Designing a Minibinder for a Bacterial MarR-Type Domain

The binder covers a largely helical surface on a bacterial helix-turn-helix MarR-type protein, where hydrophobic side chains lie among charged ones and short loops. The binder has 94 residues and three helices.

Target sequence: MNEKVELLLTGQQYKKFQEAYYSAILEEYSLSLIDVRVLLFLSEPGGYDTARDIVKVHGIAKSYVSKSIDKLIEKGFLERKHMRKDRRYVHLAVREEAFPVIDAMREQRKKMFQQLFRGVSEEQLELLGEIARKINANITEMEGLYE

Starting binder sequence: STRRKERKLIKEVLWIVLEVLGFLDDDDDPSDEQVDRALDSLKIRAQRKVERFVAESGDEDDREDLRALANALLRVLIAIIRFLFRAARRERRR

Modelled complex:
Amino acid sequence: MNEKVELLLTGQQYKKFQEAYYSAILEEYSLSLIDVRVLLFLSEPGGYDTARDIVKVHGIAKSYVSKSIDKLIEKGFLERKHMRKDRRYVHLAVREEAFPVIDAMREQRKKMFQQLFRGVSEEQLELLGEIARKINANITEMEGLYE
Amino acid sequence: STRRKERKLIKEVLWIVLEVLGFLDDDDDPSDEQVDRALDSLKIRAQRKVERFVAESGDEDDREDLRALANALLRVLIAIIRFLFRAARRERRR
């Protein structure tokens, strides 16, 4: 099998996996996966609350982020905040009306995480870490040779 | 317990990788710029998750070890992903 095709199929299968786990939430609230990512991002502590922050951190195209924000505001889940110091960027806040759906999204994310690693042993995970450390050490040694 | 924290960190990093790969537009062949943007997102998200994870669970010794593991994982995974997408794109165009 061509490794390109396998890698692309893995990405598509993961997207469909997420859609299946969020499906009840997506259908009930008429949301997309991008909307889930936007809400979960803005619900995290850390002071990141602008469209630019979402674009930078998630790598999602600005037009998709803007469209998602407008939808979530219309649904009453987000609101725009006006910051006295920073008038160049619209700051966003998650409204209390969104807390139940955000909690539901977090529970589904936890279930997806558990399902994804079902059958992966503790020993397999530890071996992956050892492999990464060894390869990284080799890369570091090669960098020293070229510098 | 250190082993347990490392296993959790590995799972978190792999989770983010899969989210990033699943987001890349499957209607169009992703460009090198789209892949680079996705890999930058992977780095940013992984680093934020690692720091939050480290702050919640580790003492100072654990924190340094967990950061080193995360950096090793990210370095290897990003290199592999970038190589595979660029090699595949060259083959498709030629």

All structures and outcomes here are computed; none comes from a measurement. Each mutant is compared with the baseline, the best design so far. Residues belong to the binder unless marked as the target's.

Problem: In helix 1, R7 forms salt bridges with target E122 and E126, and E19 lies against target Y14. Is R7A with E19R a predicted downgrade?

Solution: Yes, and the baseline stands. A7 still touches target E122 and L125 but loses the salt bridges, although R4 now pairs with target E122. R19 sits near the positive target R109. Lost attraction, new repulsion or both could be responsible.

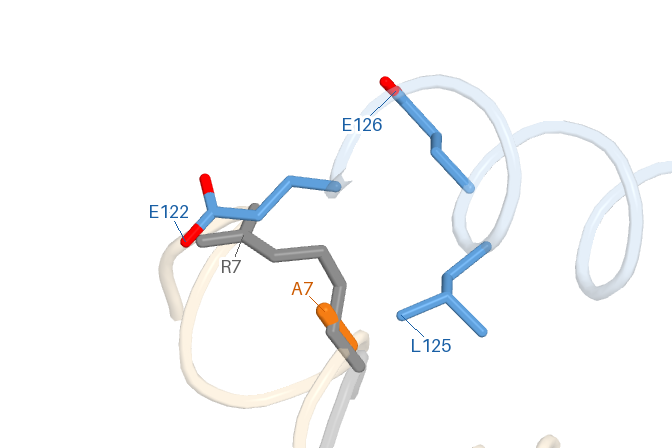
R7A beside target E122, L125 and E126, with the old side chain gray, the new one orange and target residues blue. In every panel, a dashed line is a polar contact in that particular model; the text goes by what most predictions agree on, which may be fewer bonds.

Problem: R90, in helix 3, has no lasting contact with the target. Is R90E a predicted gain, a loss or neutral?

Solution: Neutral, so it is not kept. E90 also makes no lasting contact, which probably explains why reversing the charge matters little.

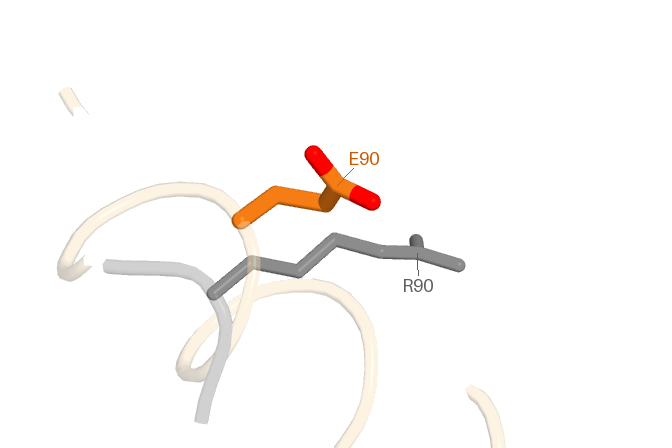
R90E, with no target residue near enough to draw.

Problem: D65, in helix 3, has no stable partner on the target. Should D65S be expected to gain binding?

Solution: No, predicted binding is about level, and D65 stays. S65 only grazes target R133. Elsewhere, E12 pairs with target R109 and L21 meets target L7, without evident benefit.

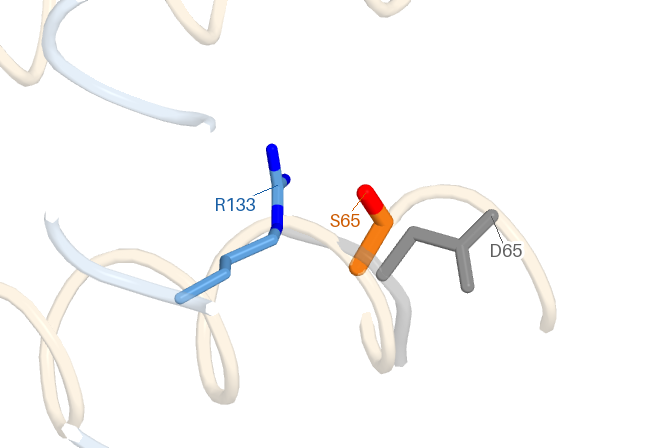
D65S near target R133.

Problem: E6 forms a salt bridge with target R133. S41, in helix 2, hydrogen-bonds to the backbone of target V57 and touches target H58. What do E6N and S41N together do to modelled binding?

Solution: It weakens, and both are dropped. N6 hardly reaches target R133, while N41 rests against target G59 without the backbone bond. Either lost polar interaction could account for the decline.

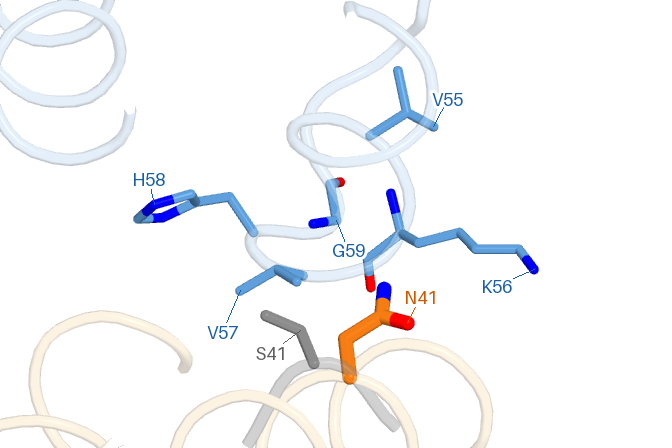
S41N beside target V55 through G59.

Problem: I10 contacts target L125 and L128, and F23 contacts target R37 and I60. Is I10V with F23Q predicted to enhance affinity, reduce it or leave it alone?

Solution: It leaves predicted affinity about the same and is not kept. The shorter V10 retains only target L128, while Q23 hydrogen-bonds to target R37 and the backbone of target H58. New polar bonds may offset lost hydrophobic contact.

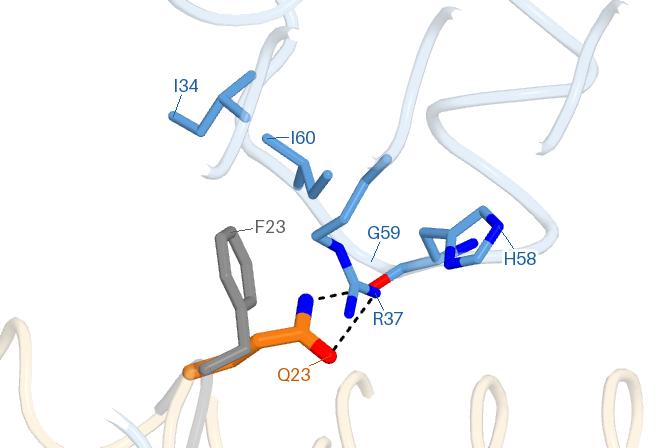
F23Q with target I34, R37, H58, G59 and I60.

Problem: G22, in helix 1, skims target G11 and K15. Would G22A likely compromise the binder's hold?

Solution: Unlikely; the predicted hold is similar, and the baseline stands. The added methyl group meets target Y14 and K15, apparently fitting without contributing much.

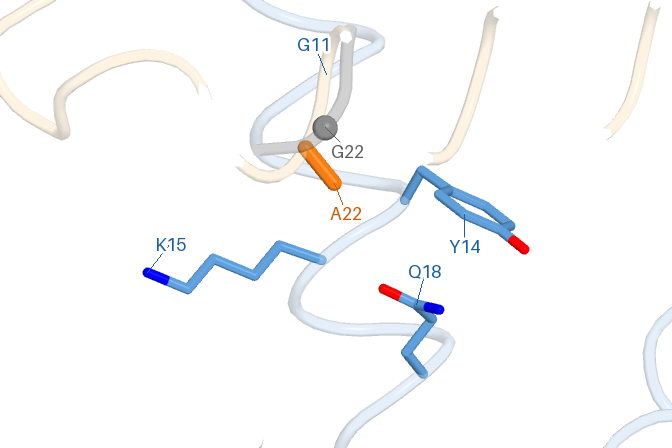
G22A with target G11, Y14, K15 and Q18.

Problem: W15 lies against target Y14, R109, M112, F113 and L116. R75 hydrogen-bonds to target N136 and T140 and pairs with target E143. Is combining W15V, G22S and R75V a predicted downgrade?

Solution: No, it is essentially a lateral move and is not adopted. V15 contacts target F113 and F117, S22 hydrogen-bonds to target R37, and V75 gives up the arginine's polar network. Gains and losses may be cancelling.

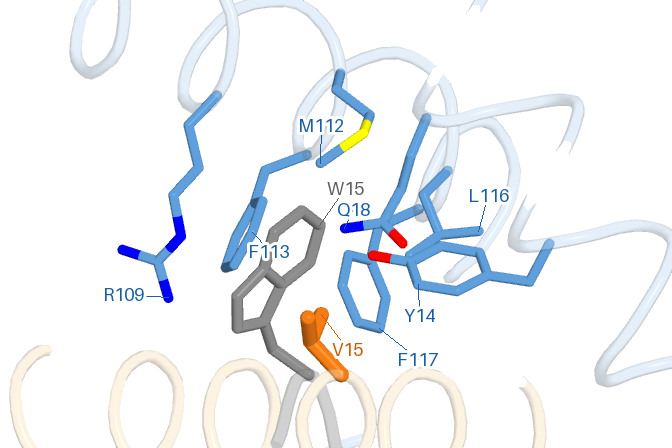
W15V with target Y14, Q18, R109, M112, F113, L116 and F117.

Problem: K11 rests on target F113, F117 and L125, while S41 and R75 make the polar bonds already described. Label K11M with S41W and R75Y as a predicted gain, a loss or neutral.

Solution: A large loss, and the mutant is discarded. No reliable bound arrangement emerges, so its contacts cannot explain the result. One possibility is that tryptophan is too bulky where serine meets the target backbone.

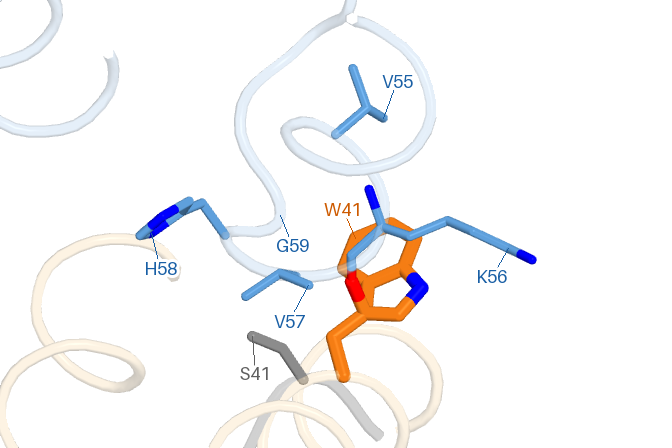
S41W beside target V55 through G59.

Problem: K11 has the same hydrophobic neighbours, R52 hydrogen-bonds to the backbone of target P45, and L69 touches target G129 and R133. Should K11M with R52I and L69F be expected to gain binding?

Solution: No, the prediction is neutral, and none is kept. M11 and F69 preserve their predecessors' contacts, while I52 loses touch with the target. Methionine seems tolerated at position 11, which points to S41W or R75Y in the previous mutant.

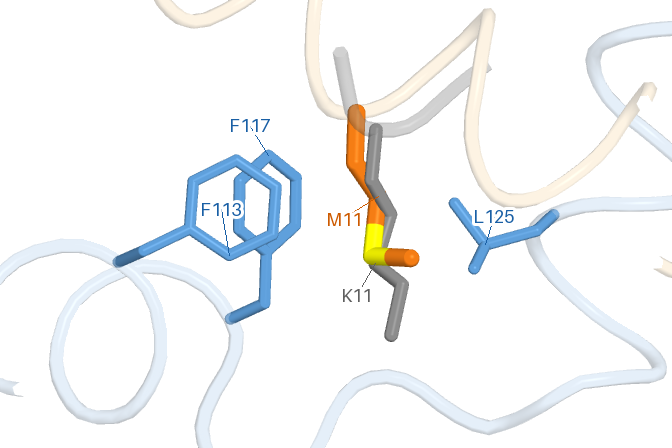
K11M against target F113, F117 and L125.

Problem: W15 spreads across the target from Y14 to the helix bearing F113. What does W15V alone do to modelled binding?

Solution: It strengthens, and this mutant becomes the baseline. V15 sits on target F113 and F117. E12 pairs with target R109, L21 reaches target L7, and R48 bonds to the backbone of target F41. The smaller side chain may let the binder settle more closely. In hindsight, G22S, R75V or both probably masked this benefit.

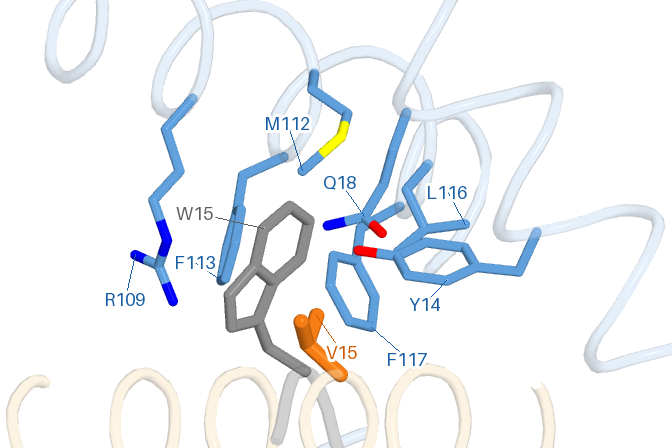
W15V with target Y14, Q18, R109, M112, F113, L116 and F117.

Problem: In helix 2, I44 touches target K56 and V57, and R45 touches target V57 and H58. A68, in helix 3, has no persistent contact. Categorise the predicted effect of I44L, R45Q and A68D together on affinity.

Solution: Predicted affinity is enhanced, and all three join the baseline. L44 and Q45 keep the same neighbours, Q45 adds a hydrogen bond to target H58, and D68 makes no lasting contact. The backbone of D65 also bonds to target R133. Removing the positive charge that sat near target R109 in the starting design may help, but no substitution is isolated.

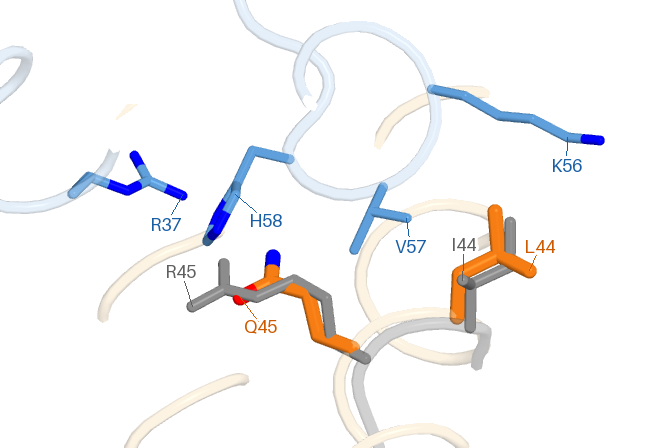
R45Q and I44L with target R37, K56, V57 and H58.

Problem: L21 contacts target L7, the loop residue D29 pairs with target K4, and A72 faces target A132, R133 and N136. Would L21R with D29E and A72I likely compromise the hold?

Solution: Yes, the predicted hold is much weaker, and all are dropped. R21 loses the hydrophobic contact and E29 the salt bridge. I72 keeps its neighbours but may crowd them. The hydrogen bonds from E19 to target Q18 and from D65 to target R133 also vanish.

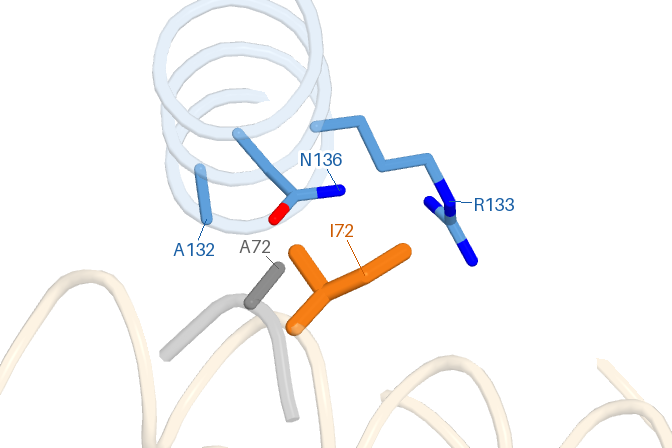
A72I facing target A132, R133 and N136.

Problem: E12 pairs with target R109, and L14 contacts target F117 and L128. R48 pairs with target E44, touches target Y48 and bonds to the backbone of target F41. Is E12L with L14M and R48K a predicted downgrade?

Solution: Yes, a large one, so the baseline stands. L12 loses contact, and K48 keeps target E44 and Y48 but misses target F41. Q45 also loses its hydrogen bond. Since M14 retains its partners, the lost polar interactions are the likelier cause.

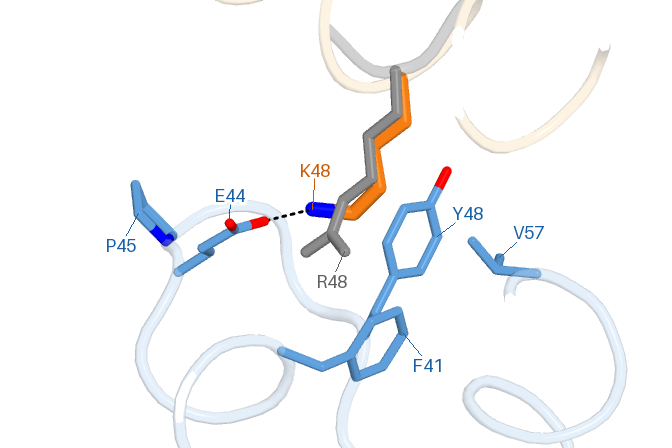
R48K with target F41, E44, P45, Y48 and V57.

Problem: F23 now leans on target R37, and D25 on target Q12. Is F23Q with D25S a predicted gain, a loss or neutral?

Solution: A gain, and both enter the baseline. Q23 hydrogen-bonds to the backbone of target H58 and G59, and S25 contacts target L8 and Q12. An amide plausibly suits this exposed backbone. However, F23Q was neutral alongside I10V on an earlier baseline, so it cannot take sole credit.

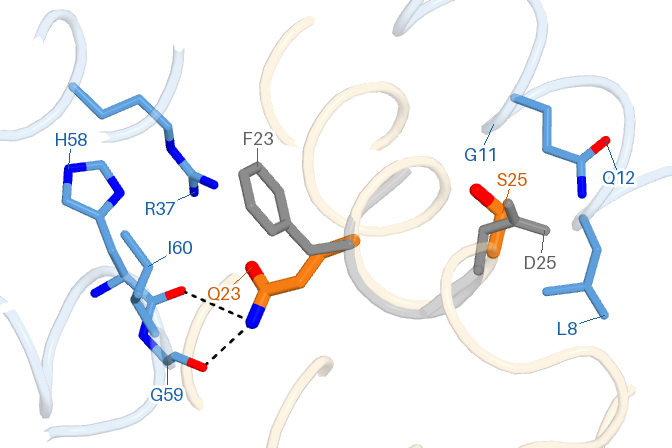
F23Q and D25S with target L8, G11, Q12, R37, H58, G59 and I60.

Problem: G22 brushes target G11, Q12 and K15, and A72 faces target A132, R133 and N136. Should G22A with A72S be expected to gain binding?

Solution: No, predicted binding hardly changes, and neither is kept. A22 rests on target G11 and K15, and S72 adds a hydrogen bond to target N136. Both sites seem to accept these small side chains without rewarding them.

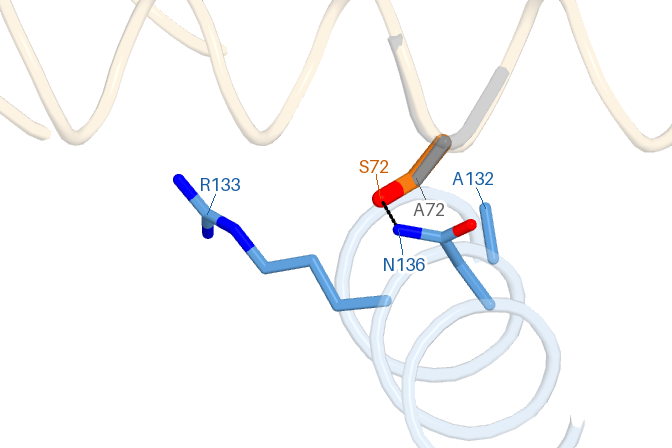
A72S facing target A132, R133 and N136.

The best design carries W15V, F23Q, D25S, I44L, R45Q and A68D. It is predicted to bind far better than the starting design, with a confidently modelled interface.

Final binder sequence: STRRKERKLIKEVLVIVLEVLGQLSDDDDPSDEQVDRALDSLKLQAQRKVERFVAESGDEDDREDLRDLANALLRVLIAIIRFLFRAARRERRR

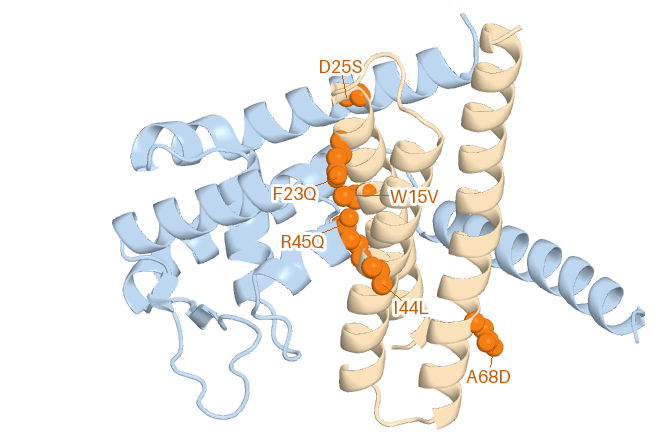
The final complex, with the target pale blue, the binder pale orange and side chains that differ from the start as orange spheres.

The predictions favor compact hydrophobic side chains at binder positions 14 and 15 against target F117 and its neighbours, with valine preferred to tryptophan at 15, the only gain traced to a single substitution. L21, L84 and F85 cover the hydrophobic patch around target L7 and L8. Glutamines at 23 and 45 and serine at 41 supply hydrogen bonds around target V57 to G59, and positions 22 and 72 accommodate small residues.

The predictions also favor keeping the charge pairs: binder E6 with target R133, R7 with target E122 and E126, E12 with target R109, D29 with target K4, and R48 with target E44. On the evidence of combined substitutions, they argue against breaking these pairs, placing positive charge at 19 or 21, or adding bulk at 41 or 72.